Replacements in a minibinder against a TetR family transcriptional regulator

The starting design is a helical minibinder of 77 residues, set against a TetR family transcriptional regulator from Pseudomonadota. Every structure described here is a computed model of the two proteins together, and every binding outcome is a prediction from such models, not a measurement.

Target sequence: MPAQVPRGRPRSFDTEAAVERAMDVFWSRGYHATALPDLLQATKLSRGSLYAAFGDKHSLFLRALDRYIADALTRMDGELAARKDPVDGLRTLLAGYVDRTSGASGRRGCLLVATAMELAGRDTDVDLRIRRFFEAMEVRMAGALSRARDAGKLADGVEPSSAARILVCFVEGLRVVGKTGTTPSASQAVADALIERFIK

Starting design: MDPFKRAFFYYDDRYEELEEVSDDEDLLSRYDSALNQLVSIIFTRGPAPEANYAEVKERMEELIEEIKELIEEIESQ

The predicted pose of the binder on its target:
């Protein structure tokens, strides 16, 4: 085969946009149920371009997981930083989860939780990403809780890293339960009850 | 799996060349369909051989042979 193509072709696609569109398909259908035609339709790439850019379905899926994680952590950082008071930052983050886990949005669930249910223990690359995601969430929440403690706002006996682990379990639990069509008022009441246990 | 990957890219490039010079829509459609089937197998298999790899390998070889025959028919016109 020739070392290079005789004519150049214009670069006409954004790899990051293609990953984002693939992520949406995997999020809706799951890993095994997503077929090549689904990905071609969503990304609007030719079969040659999709294959050349990503190699195979598994590699594209890992790119999609990495995009989901980056987007989720960026959103968490924004929510936690939205207010100078770290307690208000935590409440903003929890309100965001209540909103995203209610109604039609809630039925989507969490891509990483869904991936864990489908592939965990069977795919080392997936397992690593799941651990990275939950650890990164925990670090962020523990930081906000430590700042709340430094400001004298954390209840006596509450340890930031332990409370952060509880919050991570809680918000991902909302993602699971939200798939069944929860109401925002019920979820908000539980989120309020939980955060009030950590605050003076 | 490198040989099937290299074969796919080679024949996909040949398809684009022949599409520009041939007006035989039936032969080009059959070629395109064979490429879609081949890449679908290659793209979805993943890195490890499956229990039925011999069967999958035979199917990929059949698709490549079909493509070769289609190229010969297109070029004989």
């Amino acid at each position: 085969m020739p070392a290079q193509v005789p004519r150049g072709r214009p670069r006409s696609f954004d790899t990051e946009a293609a990953v984002e569109r693939a992520m949406d398909v995997f999020w809706s259908r799951g890993y095994h149920a997503t077929a090549l035609p689904d990905l071609l339709q969503a990304t609007k790439l030719s079969r040659g371009s999709l294959y050349a850019a990503f190699g195979d379905k598994h590699s594209l899926f890992l790119r999609a997981l990495d995009r989901y994680i980056a987007d989720a952590l960026t959103r968490m950082d924004g929510e936690l930083a939205a207010r100078k008071d770290p307690v208000d930052g935590l409440r903003t983050l929890l309100a965001g989860y209540v909103d995203r886990t209610s109604g039609a949005s809630g039925r989507r669930g969490c891509l990483l939780v869904a991936t864990a249910m489908e592939l965990a223990g069977r795919d080392t690359d997936v397992d690593l990403r799941i651990r990275r995601f939950f650890e990164a969430m925990e670090v962020r929440m523990a930081g906000a809780l430590s700042r709340a403690r430094d400001a004298g706002k954390l209840a006596d006996g509450v340890e930031p890293s332990s409370a952060a682990r509880i919050l991570v379990c809680f918000v991902e639990g909302l993602r699971v339960v939200g798939k069944t069509g929860t109401t925002p008022s019920a979820s908000q009441a539980v989120a309020d009850a939980l955060i009030e246990r950590f605050i003076k | 799996m490198d040989p099937f990957k290299r074969a796919f890219f080679y024949y996909d490039d040949r398809y684009e060349e022949l599409e520009e010079v041939s007006d035989d829509e039936d032969l080009l459609s059959r070629y395109d369909s064979a490429l879609n089937q081949l890449v679908s197998i290659i793209f979805t298999r993943g890195p490890a051989p499956e229990a039925n790899y011999a069967e999958v390998k035979e199917r990929m070889e059949e698709l490549i042979e079909e493509i070769k025959e289609l190229i010969e028919e297109i070029e004989s016109q």

The binder meets the target with its first two helices. From helix 1, K5, F8 and F9 lie against the target helix that carries R47, G48, Y51 and A52, while Y10 touches target M1. Binder D12 and D32 form salt bridges with target R47, and binder N36 forms a hydrogen bond with it. Along helix 2, L35, V39 and I42 run from target R47 to Y51, and F43 sits among target L36, L39, L50 and the loop from G55 to K57. Each trial makes one replacement in the parent sequence, meaning the best design up to that point.

What follows from F43L, in binder helix 2? The variant is predicted to bind worse. In the parent sequence, the phenylalanine lies between the target's leucines and the adjoining loop, and its backbone forms a hydrogen bond with the backbone of target K57. The leucine variant cannot be placed reliably on the target, so its contacts are unknown. A smaller, branched side chain may fill this hollow less well than a flat ring. F43 stays.

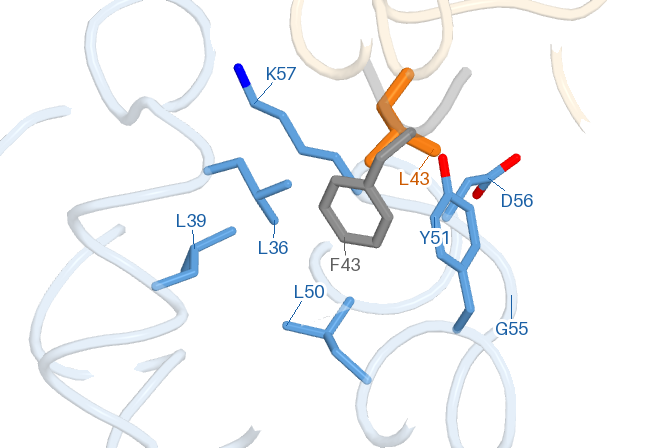
F43L is shown with the old side chain in gray, the new one in orange, and target L36, L39, L50, Y51, G55, D56 and K57 in blue. Only one of the repeated predictions is pictured each time, with dashes for its possible hydrogen bonds; the text follows the consensus of the predictions, so the two can differ.

How does the design respond to K5S, near the start of helix 1? The predicted effect is positive. Lysine rests against target Y51, and serine keeps that contact while adding a hydrogen bond to the tyrosine. A short hydroxyl side chain may suit this spot better than a long, flexible, charged one. Binder F43 also gains contact with target Y51 and loses it with target L39. S5 enters the parent sequence.

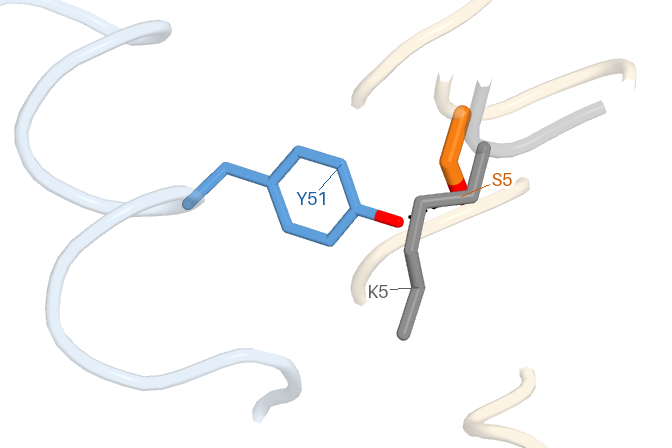
K5S is shown beside target Y51.

What does F43W do? It is predicted to bind worse than the parent sequence. Tryptophan keeps the phenylalanine's target neighbors, which at this stage include Y51 and L60, preserves the backbone hydrogen bond to K57, and also reaches target L39. These contacts do not explain the decline. The larger ring system may fit with some strain, and touching more of the target need not mean fitting it better. Phenylalanine is retained.

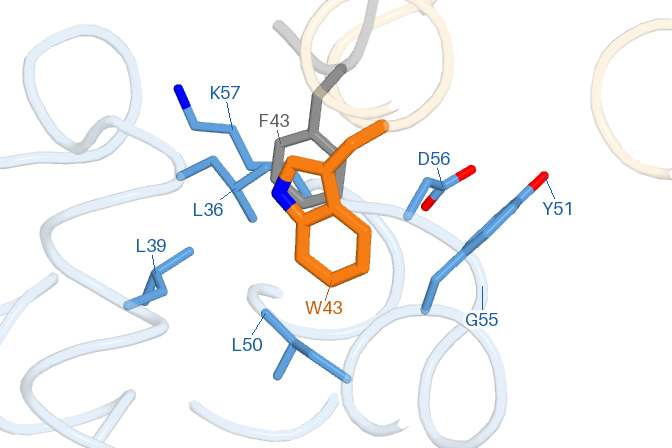
F43W is shown among target L36, L39, L50, Y51 and the loop from G55 to K57.

How does L35Q, in the middle of helix 2, compare with the parent sequence? The predicted effect is strongly negative. Binder L35 lies against target R47, whereas the glutamine variant yields no dependable model of the complex. Arginine has a hydrocarbon stem beneath its charged tip, and leucine plausibly gives that stem a nonpolar surface to rest on, which an amide would supply poorly. The replacement is dropped.

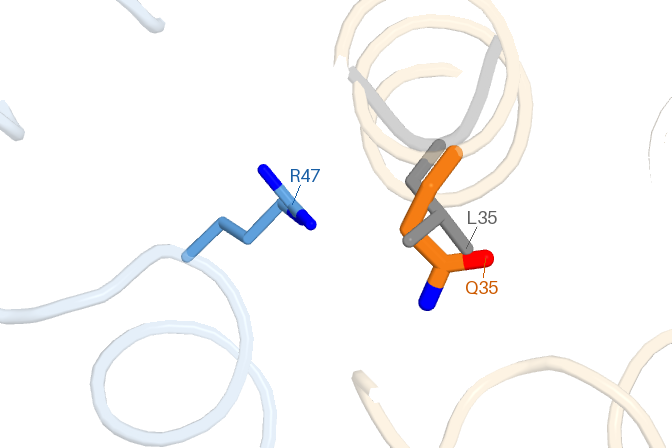
L35Q is shown near target R47, with the variant laid onto the earlier design's pose.

What comes of I42L, farther along the same helix? This variant is predicted to bind far better. Both side chains touch target Y51, and the one new contact lies elsewhere, as binder F43 regains target L39. Leucine branches farther from the backbone than isoleucine and generally favors a helix more, so it may meet the tyrosine more comfortably and help seat the neighboring F43. The contacts alone hardly account for so large a gain. L42 is carried forward alongside S5.

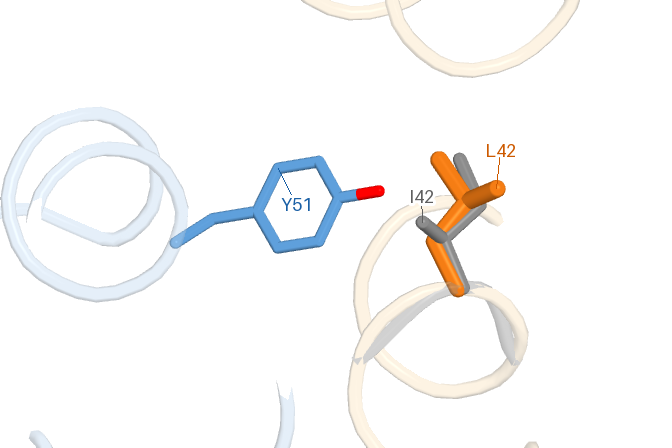
I42L is shown beside target Y51, with the old binder laid onto the new pose.

What happens with P47D, at the end of binder helix 2? The design is predicted to bind better. Proline only grazes target D56, while aspartate lies against Y31, in a target loop, and forms a hydrogen bond with it. Binder T44 also comes into contact with target K57, although binder F43 loses target Y51. A carboxylate can accept a hydrogen bond where a proline side chain cannot, which probably helps secure this edge of the interface. D47 joins the parent sequence.

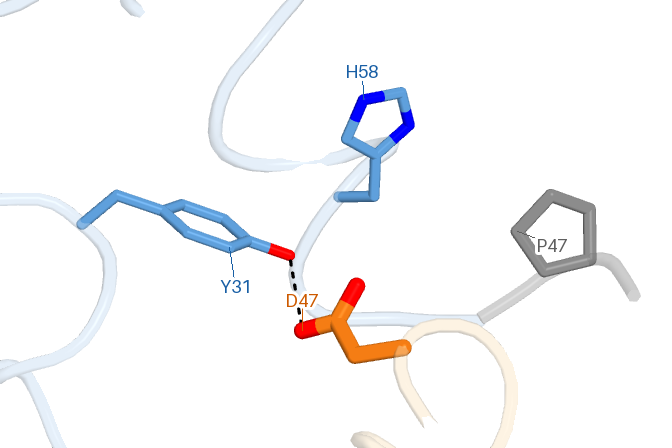
P47D is shown with target Y31 and H58, the old binder laid onto the new pose.

How does F9Y, in helix 1, fare? The predicted effect is neutral. Phenylalanine touches target G48, Y51 and A52. Tyrosine keeps Y51 and A52, loses G48, and adds a hydrogen bond to the backbone of A52, while binder D13 picks up a contact with target R7. The new bond may only repay the cost of taking the hydroxyl out of water. The parent sequence keeps F9.

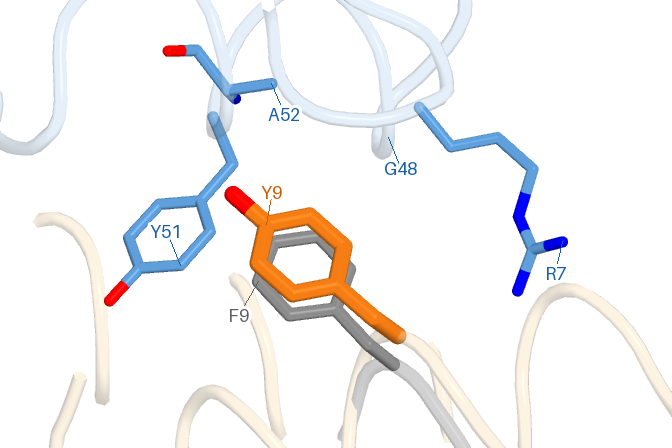
F9Y is shown with target R7, G48, Y51 and A52.

What does the same exchange do in helix 2, as F43Y? Here the variant is predicted to bind far worse. Tyrosine retains most of the phenylalanine's surroundings and the backbone hydrogen bond with target K57, but it no longer touches target L60, and binder S5 stops resting against target Y51. The added hydroxyl gains no hydrogen bond to the target, and a likely reading is that it is poorly tolerated in a hollow lined with leucines. F43 remains in place.

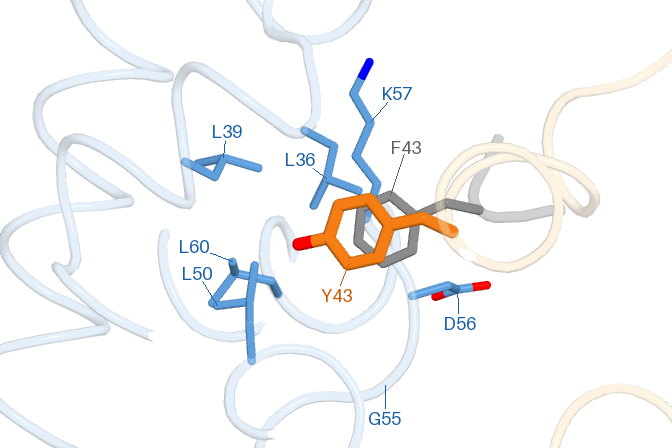
F43Y is shown among target L36, L39, L50, G55, D56, K57 and L60.

What is the result of L35D? The predicted effect is negative, and large. Leucine's contact with target R47 gives way to a complex too uncertain to interpret. An acid beside an arginine can look attractive, but binder D12 and D32 already pair with that charge. As with glutamine, the loss of nonpolar surface is a plausible cause, and another acid close to D32 could add repulsion within the binder. Leucine is kept.

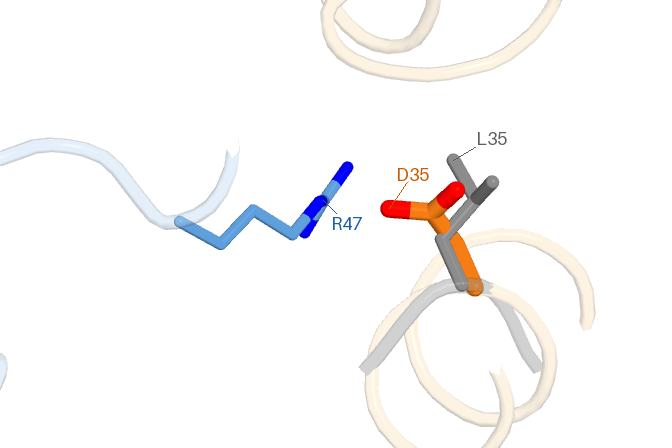
L35D is shown near target R47, with the variant superimposed on the earlier design's pose.

Where does Y15F, in helix 1, leave the design? It is predicted to bind about as well as before. Either ring only brushes target R47, so the hydroxyl that distinguishes them seems to contribute little to the interface. The parent sequence continues with Y15.

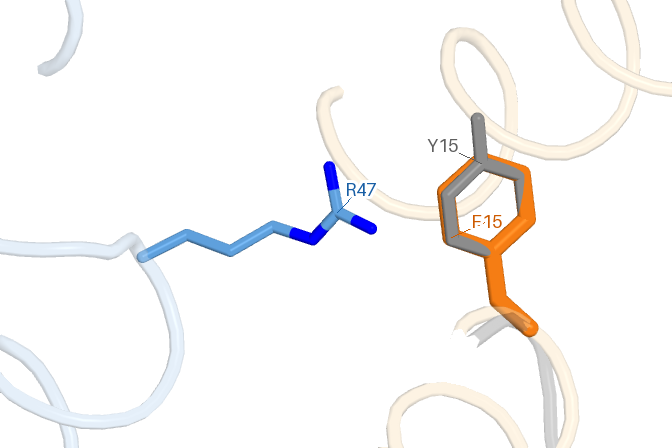
Y15F is shown with target R47, the old binder laid onto the new pose.

How does L35H turn out? The variant is predicted to bind far worse. Leucine leans on target R47, but histidine makes no consistent contact with the target. Binder F8 also loses its contact with R47, D12 loses its salt bridge to it, and F9 parts from target G48. There are gains, as binder N36 settles against target R47, F43 touches target Y51, and D47 forms a salt bridge with target K57, but they evidently do not compensate. Together with glutamine and aspartate, this suggests that a nonpolar side chain here helps organize the contacts around the arginine. L35 stays.

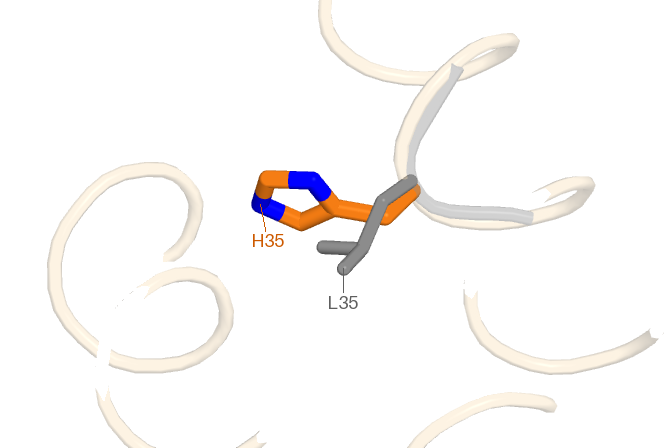
L35H is shown with the old binder laid onto the new pose and no target residue close enough to be drawn.

What effect does A51E have, in binder helix 3? Predicted binding is essentially unchanged. Neither alanine nor glutamate keeps in contact with the target, so the added length and charge probably meet only solvent. The replacement is not carried forward.

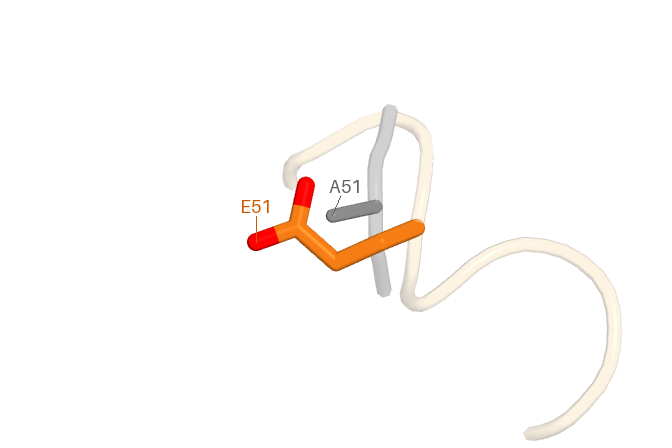
A51E is shown with no target residue near enough to appear.

What about V39L, in binder helix 2? The predicted effect is neutral. Valine touches target R47 and Y51, and leucine keeps both while extending to target L36. Meanwhile binder D12 comes to lie against target R47, and binder F43 gains target Y51 but loses target L39. The position appears to accept either aliphatic side chain, with contacts rearranged for no net benefit. Valine remains in the parent sequence.

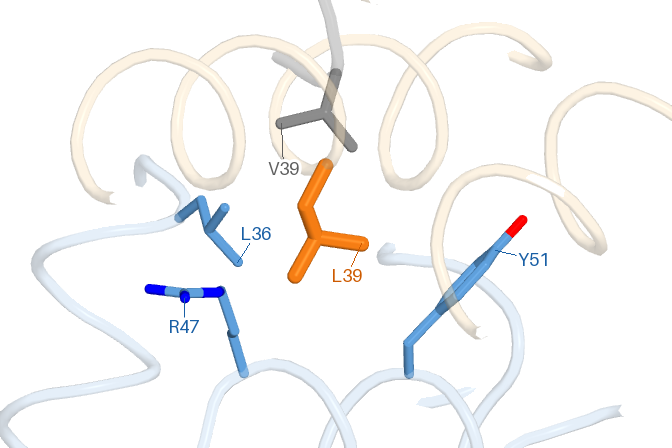
V39L is shown with target L36, R47 and Y51.

How does the design fare with A34L, also in helix 2? It is predicted to bind much as the parent sequence does. Neither the alanine nor the leucine has a lasting contact with the target. Successive residues in a helix point in different directions, so a neighbor of binder L35 can gain hydrophobic bulk without offering any of it to the interface. A34 is retained.

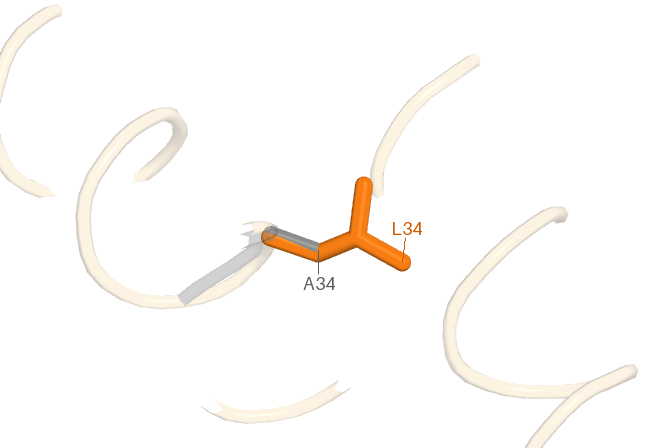
A34L is shown without target residues, as none lies close enough.

What does N36S bring? Predicted binding stays about level. Binder N36 forms a hydrogen bond with target R47, and serine does too. The bond seems to be within reach of either small polar side chain, which would explain the tie. The parent sequence keeps N36.

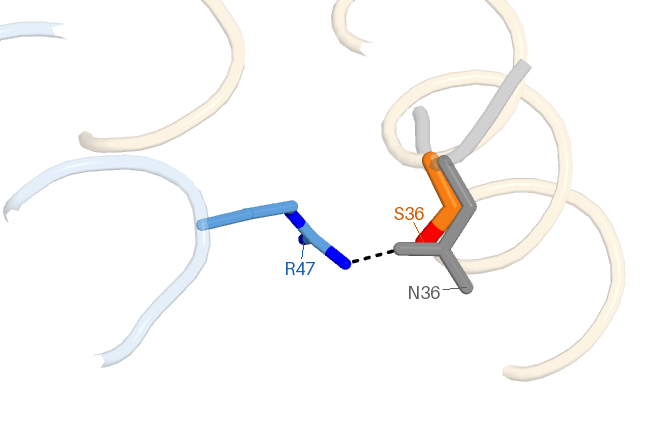
N36S is shown beside target R47.

The best design overall carries K5S+I42L+P47D. It is predicted to bind far better than the starting design, and its interface is modeled with confidence.

Final design: MDPFSRAFFYYDDRYEELEEVSDDEDLLSRYDSALNQLVSILFTRGDAPEANYAEVKERMEELIEEIKELIEEIESQ

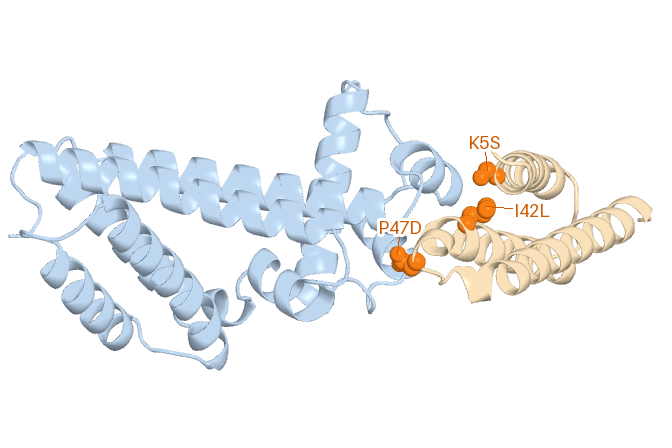
The whole final complex is shown with the target in pale blue, the binder in pale orange, and the side chains from K5S+I42L+P47D as orange spheres.

The predictions favor a binder that serves both the charged and the nonpolar parts of target R47. Binder D12 and D32 supply salt bridges, asparagine or serine at position 36 supplies a hydrogen bond, and F8, L35 and V39 lie against the arginine. Leucine at position 35 looks especially important, since glutamine, aspartate and histidine each carry a large predicted penalty. Around target Y51, the models favor serine over lysine at binder position 5 and strongly favor leucine over isoleucine at 42, while accepting phenylalanine or tyrosine at 9 and valine or leucine at 39.

In the hollow formed by target L36, L39, L50, L60 and the loop from G55 to K57, the predictions prefer phenylalanine at binder position 43 to the smaller leucine, the larger tryptophan and, most of all, the more polar tyrosine. At the nearby edge, they favor aspartate at binder position 47, with its hydrogen bond to target Y31. The replacements at binder positions 15, 34 and 51, which have little or no contact with the target, make no appreciable predicted difference. What the predictions advise against is a polar side chain at binder position 35, or a change in the size or polarity of the ring at 43.